The target is a YolD-like family protein from Brevibacillus.

Target sequence: MASKIDDLFAMKFMLPEHVAALAEHAYESTLVPRPVLEDDEMAEINRVICTSMNEDFAVTVRYWKETRRGYGEIRQMWGVVERVDTVRKQIKVANDAEFAWIDMRNITAVLA

Starting minibinder: SKKARRRREFRLFRRLAEGLQQIVAENPGASPEEILALLLAFEARVAEERAAAGEEPVSPESTAGMIGHLFEKYVRQVRREERRRRRQ

This is the structural model for those sequences.
């Protein structure tokens, strides 16, 4: 008997690989500790954040959100980086529906 | 131009957000997987309409981000509602 997860995976052959991966992530709720990134991953993240703000185009920010002590889930937010707060180490990402302040230390990927 | 790209992206985002609301309203009892399939079909139709109208396309990467954002938000809402029902 196919599970909801198996059904979603079957659909990925009808979708661009990016969309299928994002939908798969959104459907599965998995608690993880804060991810540790390599220096080159962090540098690329910072580059894309700056480019989004300077060039005013939207990105998808994937970030860890603590929901239990030491554990949380990876979430995503689509929007334009409107502000970088270097004191609080947060970025403001906004779209037409909402905005979020996301802790830079919790960001795991920024996709343009 | 930067302003034109932002306008195209946000127009699409609004249509997808509104489309998701309508899909959910029209399909009570549908599973999240069914809702996602309908949203993806809706996006494909919107992309075809915009191409036929001569509009510059939004990148697949940006479109994937929009869909992921909207669907993830929806799934969280469904999970909260399921937990609430189980406590009753």
């Amino acid at each position: 008997m196919a599970s909801k997860i198996d059904d979603l995976f079957a659909m990925k052959f009808m979708l661009p690989e990016h969309v299928a991966a994002l939908a798969e992530h959104a459907y599965e709720s998995t608690l993880v500790p804060r991810p540790v990134l390599e220096d080159d991953e962090m540098a690329e993240i910072n580059r894309v954040i700056c480019t989004s703000m300077n060039e005013d185009f939207a990105v998808t920010v994937r970030y860890w959100k603590e929901t239990r002590r030491g554990y949380g889930e990876i979430r995503q937010m689509w929007g334009v980086v409107e502000r970088v707060d270097t004191v609080r180490k947060q970025i403001k990402v906004a779209n037409d529906a909402e905005f979020a302040w996301i802790d830079m230390r919790n960001i795991t990927a920024v996709l343009a | 131009s930067k302003k034109a790209r932002r306008r195209r992206e946000f127009r699409l985002f609004r249509r997808l957000a509104e489309g998701l609301q309508q899909i959910v309203a029209e399909n009570p009892g549908a599973s999240p997987e069914e809702i996602l399939a309908l949203l993806l079909a809706f996006e494909a139709r919107v992309a075809e309409e915009r191409a036929a109208a001569g509009e510059e396309p939004v990148s697949p990467e940006s479109t994937a981000g929009m869909i992921g954002h909207l669907f993830e938000k929806y799934v969280r809402q469904v999970r909260r509602e399921e937990r609430r029902r189980r406590r009753q």

All structures and outcomes here are computed, and none has been measured.

What does E9N/A37F do to the starting binder? Predicted affinity is much lower. Asn9, in the first helix, still touches target Trp78 but loses glutamate's hydrogen bond to the target's Ala58 backbone. In the second helix, Phe37 gives up alanine's contact with target Met11. The pose shifts, and either swap could be responsible.

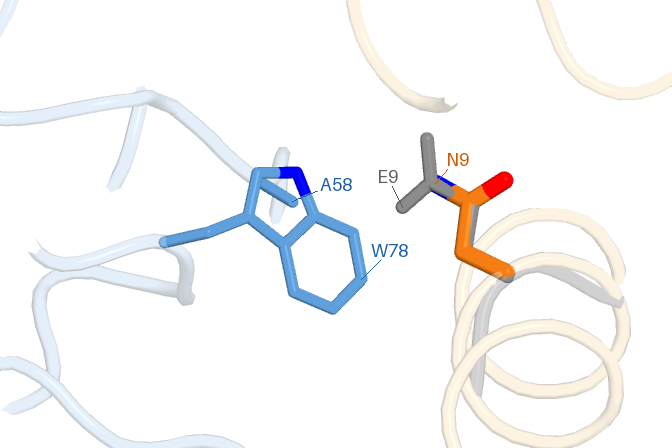
E9N near target Ala58 and Trp78, old binder overlaid on the new pose, with the old side chain gray, the new orange and target residues blue. Throughout, dashed lines are the polar contacts of just the one model drawn; the text counts only contacts that most of the models share.

How does R5Y/R6T/F71I fare? The modelled interface deteriorates sharply, leaving no reliable pose. In the parent sequence, Arg5 rests on target Phe57, Arg6 forms a salt bridge with target Asp56, and Phe71 only grazes the target. Threonine cannot replace that charge pairing, which may contribute.

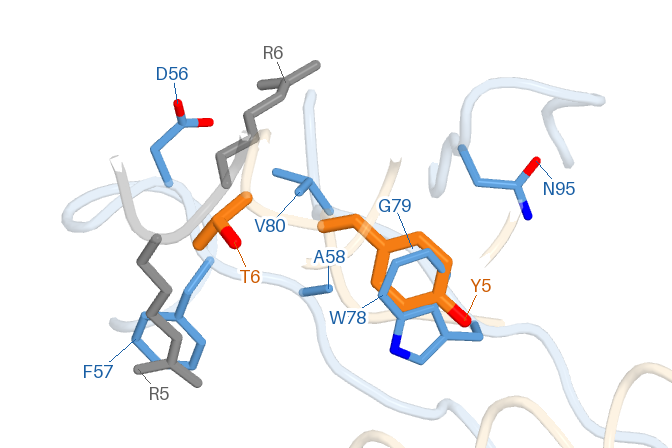
R6T and R5Y on the earlier pose, near target Asp56 and Phe57.

What about F10N/R14H/G68N? This variant is predicted to be very harmful. Binder Phe10 lies against target Trp78, Val80, Asn95 and Asp96, whereas the small, polar asparagine reaches only Asp96. His14 trades a salt bridge to that aspartate for a hydrogen bond. Asn68 gains a hydrogen bond to target Gln76, apparently too little compensation.

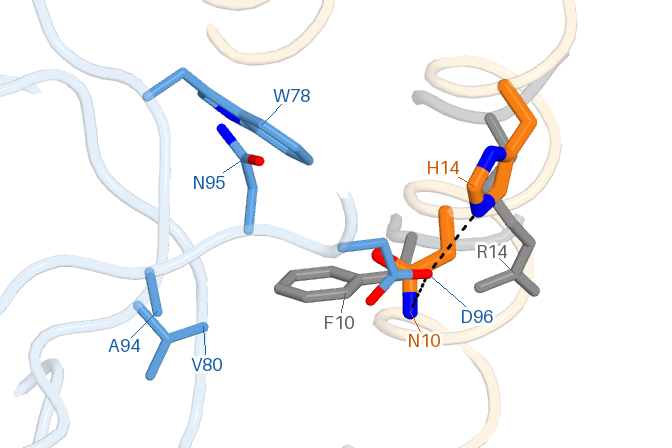
F10N and R14H beside target Trp78, Val80 and Asp96.

Where does F10H/M66W/G68S lead? The modelled interaction gets far weaker, and the binder's placement becomes uncertain. Histidine keeps a ring at binder position 10 but is more polar. Met66 packs against target Trp78, where a bulky tryptophan may not fit.

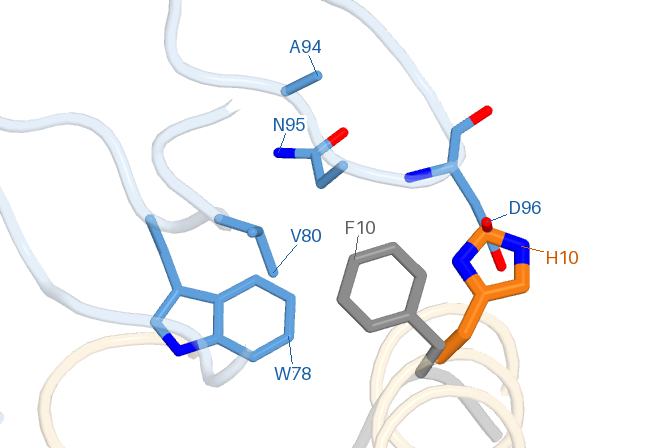
F10H on the earlier pose, near target Trp78 and Val80.

What happens with F10L/E33A/E61V? Predicted affinity is lower. Leu10 is hydrophobic, yet of phenylalanine's partners it keeps only target Trp78. The binder moves, with Ala33 meeting target Ala20 and Val61 meeting target Leu111 and Ala112. These additions seem not to offset the lost ring.

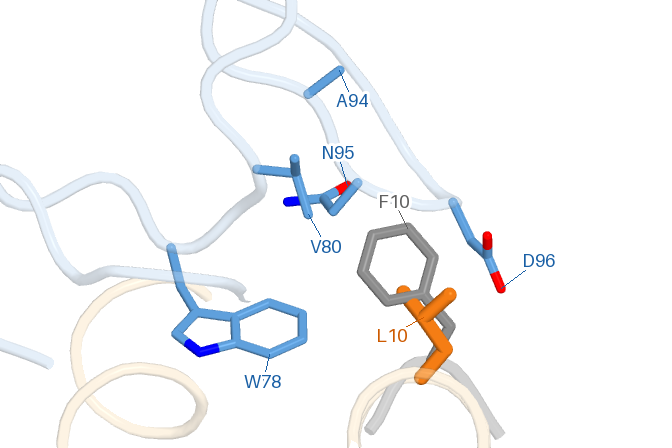
F10L beside target Trp78, Val80 and Asn95.

How does the complex respond to A17R/E48A/R86A? The modelled interface improves, and this variant becomes the parent sequence. Arg17 extends from the first helix to target Ala97, which alanine did not reach, placing a positive charge near an acidic loop. That is a plausible cause, though the other swaps, both without steady target contacts, may contribute.

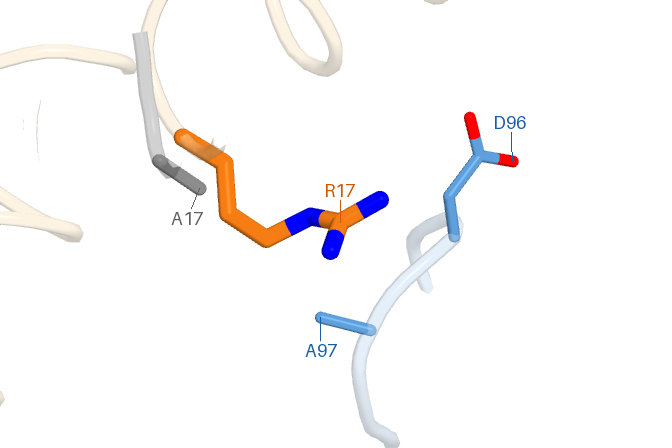
A17R beside target Asp96 and Ala97.

What follows from A44P/R83A? The pair is predicted to stabilize the complex and is carried forward. Neither position touches the target consistently, before or after. Binder Arg6 gains a salt bridge to target Glu82, perhaps indirectly, but local contacts do not explain the result.

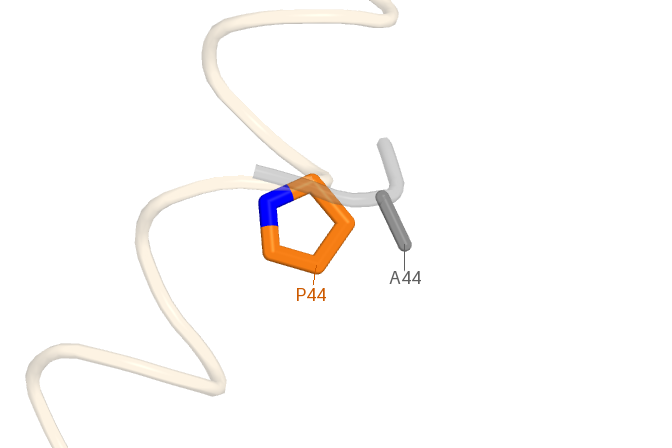
A44P, with no target residue close enough to draw.

What is the effect of R5H/Q21E/F71H/E72G? The modelled interaction gets stronger, making this the new parent sequence. His5 loses arginine's contacts with target Glu55 and Phe57, and Gly72 loses glutamate's with target Arg75 and Gln76. Binder positions 21 and 71 make no steady contact. The pose shifts and Arg6 lets go of target Glu82. These losses cannot account for the gain, but they suggest the contacts were dispensable.

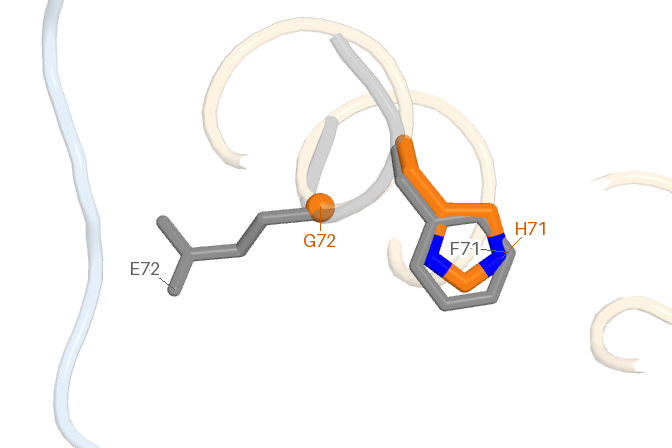
E72G and F71H, old binder overlaid on the new pose, with no target residue close enough to draw.

What does E9A/R17K/E61D change? Predicted affinity is about the same, so the parent sequence stays. Ala9 still touches target Trp78, and Asp61 remains peripheral. Lys17 keeps the contact with target Ala97 but lacks the salt bridge Arg17 now makes with target Asp96. A long, positive side chain may be enough here.

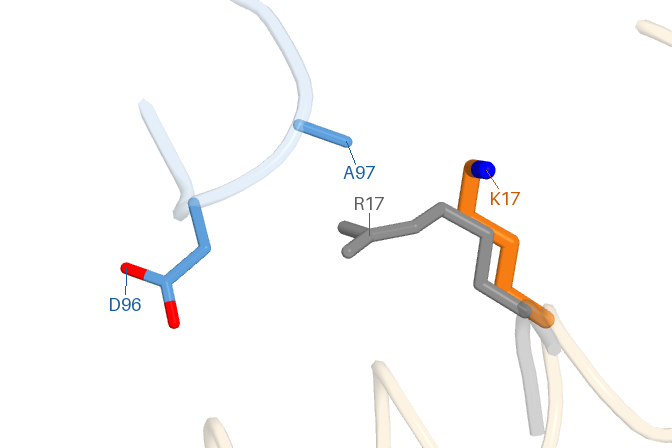
R17K beside target Asp96 and Ala97.

How does F13Y/R79K turn out? It is predicted to destabilize the complex. Tyr13 retains packing on target Trp78 and Asn95 and adds hydrogen bonds to Asn95 and Glu98. However, Lys79 loses arginine's packing on target Tyr27 and salt bridge to target Glu73. The pose also shifts, and binder His69 moves its backbone hydrogen bond from target Trp78 to Gln76. Extra hydrogen bonds need not mean a better fit.

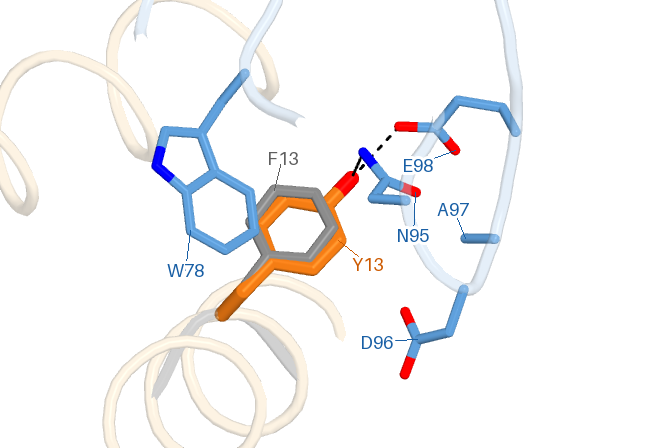
F13Y near target Trp78, Asn95 and Glu98, old binder overlaid on the new pose.

What comes of K2P/F10L/R76E? The modelled interface deteriorates badly. Glu76 replaces a like-charge pairing with a salt bridge to target Arg75, but sits near the target's negative Glu73. Meanwhile, Pro2 loses lysine's salt bridge to target Glu55, and Leu10 misses target Val80 and Asn95. Any of these could matter.

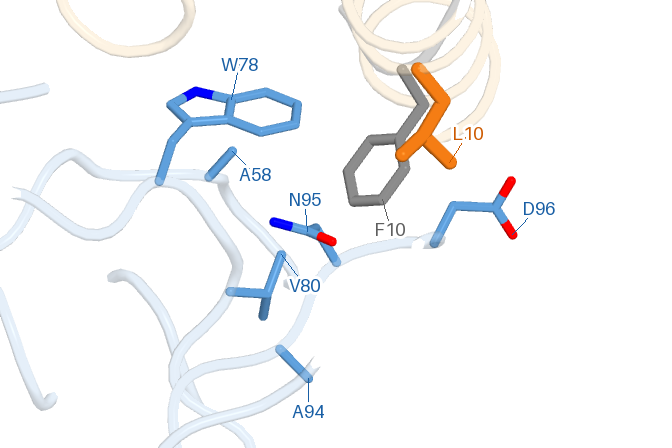
F10L beside target Trp78, Val80 and Asp96.

And R14K/K73E/A86I? The modelled interaction gets weaker. Lys14 hardly reaches target Asp96, which arginine paired with. The binder's new Glu73 faces target Glu98, turning a salt bridge into likely repulsion. Ile86 adds packing on target Ala20, but the lost charge pairs probably outweigh it.

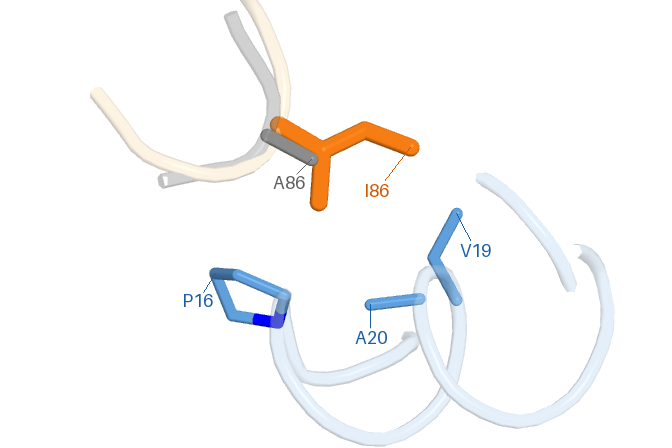
A86I near target Pro16, Val19 and Ala20.

What does R17V/R76F bring? Predicted affinity is far lower. Short, uncharged Val17 loses both Asp96 and Ala97 on the target. Phe76 still packs on target Arg75, with the like-charge pairing gone. The loss at binder position 17 is the more visible explanation, though neither swap is isolated.

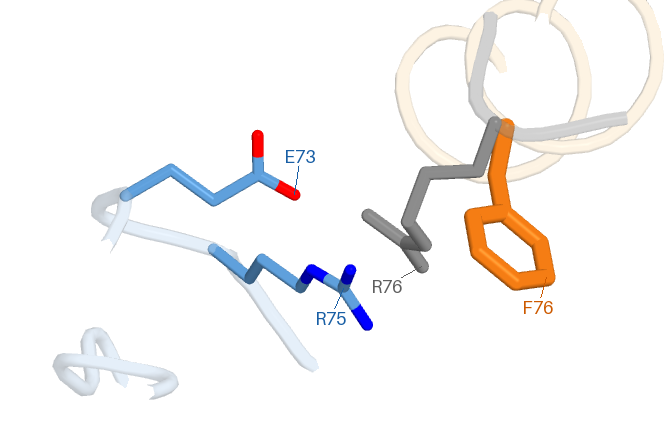
R76F beside target Glu73 and Arg75.

How does the model treat R6E/F13S/K73E/R79S? The variant is predicted to be severely harmful, with no dependable pose. In the parent's arrangement, the new glutamates would face target Asp56 and Glu98, like charge against like. The serines remove side chains that lean on target Trp78 and Tyr27.

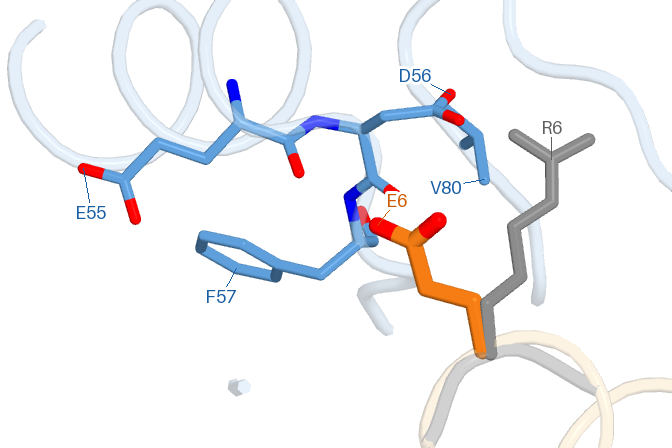
R6E on the earlier pose, near target Glu55 and Asp56.

What about E61W/G65F? These swaps are predicted to destabilize the complex greatly, and no convincing pose emerges. In the third helix, Glu61 brushes target Ala112, and Gly65 lies just off target Thr60 and Trp78. Large rings may lack room there, especially in place of glycine.

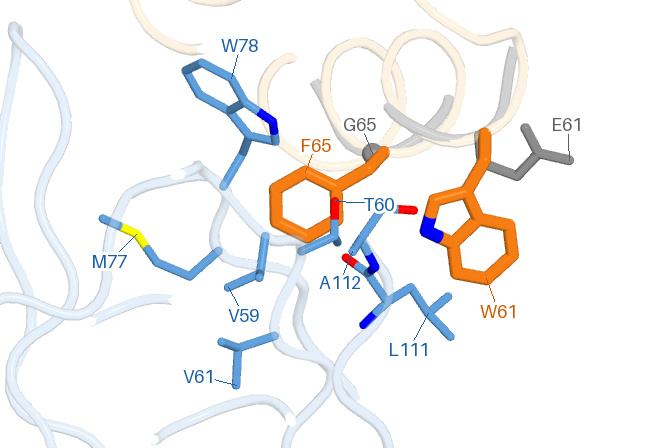
G65F and E61W on the earlier pose, near target Thr60, Trp78 and Ala112.

Where does R17Y/S62L/R76L leave the binder? Predicted affinity is much lower, and the pose is unresolved. Tyr17 cannot supply a positive charge for target Asp96, while Leu62 adds bulk where serine skims target Trp78. Leu76 removes the arginine that packed on target Arg75. Their separate effects are unknown.

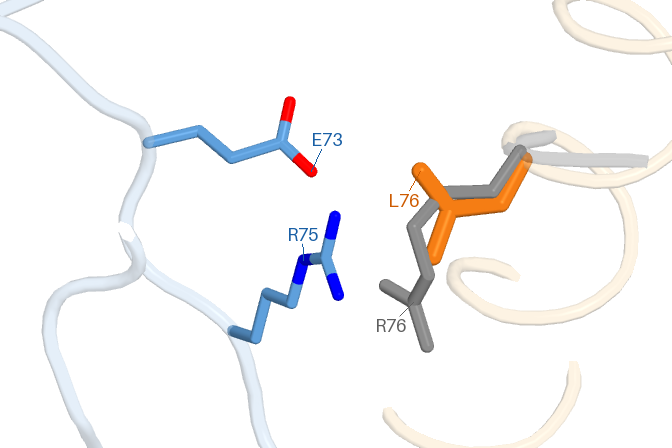
R76L on the earlier pose, near target Glu73 and Arg75.

What happens with R14F/H69R/R79S/A86E? The modelled interaction gets drastically weaker, without a trustworthy pose. Binder His69 packs on target Met77 and Trp78 and hydrogen-bonds to the Trp78 backbone and Glu98, a geometry arginine may not reproduce. The arginines paired with target Asp96 and Glu73 are also gone.

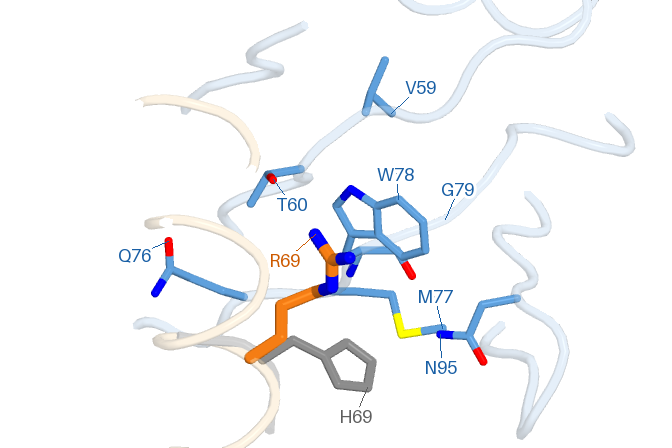
H69R on the earlier pose, near target Met77 and Trp78.

How does E9Q/F10L/A41Q/R45Q compare? The modelled interface deteriorates. Gln9 keeps its contact with target Trp78, and binder positions 41 and 45 still make no steady contact. The pose shifts and Leu10 again misses target Val80 and Asn95, making the lost phenylalanine the likeliest cause.

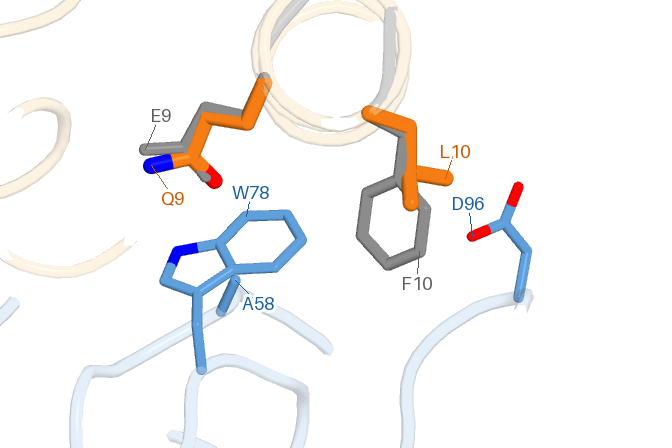
F10L and E9Q near target Trp78 and Asp96, old binder overlaid on the new pose.

The best design combines A17R/E48A/R86A, A44P/R83A and R5H/Q21E/F71H/E72G. Its interface is confidently modelled, and its predicted affinity is much higher than at the start.

Final sequence: SKKAHRRREFRLFRRLREGLEQIVAENPGASPEEILALLLAFEPRVAAERAAAGEEPVSPESTAGMIGHLHGKYVRQVRREEARRARQ

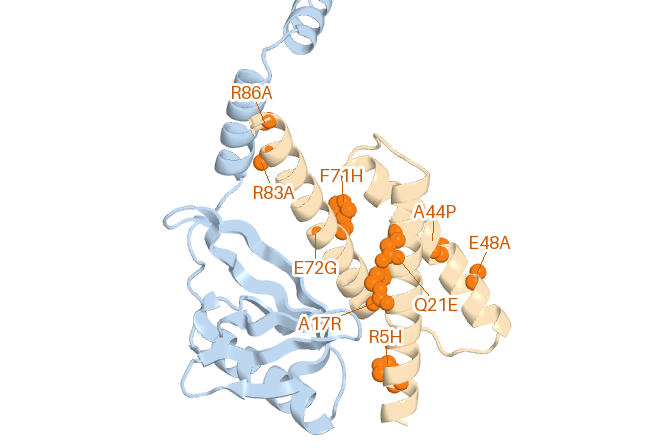
The final complex, with the target pale blue, the binder pale orange and side chains that differ from the start as orange spheres.

So what does this target want? Every variant combines swaps, so each preference is an inference. The predictions favor a core around target Trp78, built from the binder's first and third helices: phenylalanines at 10 and 13, Met66 for flexible hydrophobic packing, and His69 for packing and hydrogen bonds. Every variant that replaces Phe10 fares worse.

Around that core, they favor positive binder residues facing target acids: Lys2 with Glu55, Arg6 with Asp56, Arg14 and Arg17 with Asp96, Lys73 with Glu98, and Arg79 with Glu73. Lysine appears tolerable at binder position 17, and Arg76 seems worth keeping despite its positive neighbor on the target. They disfavor acids at binder positions 6 and 73, and bulky side chains at 62 and 65, close to the target's Trp78.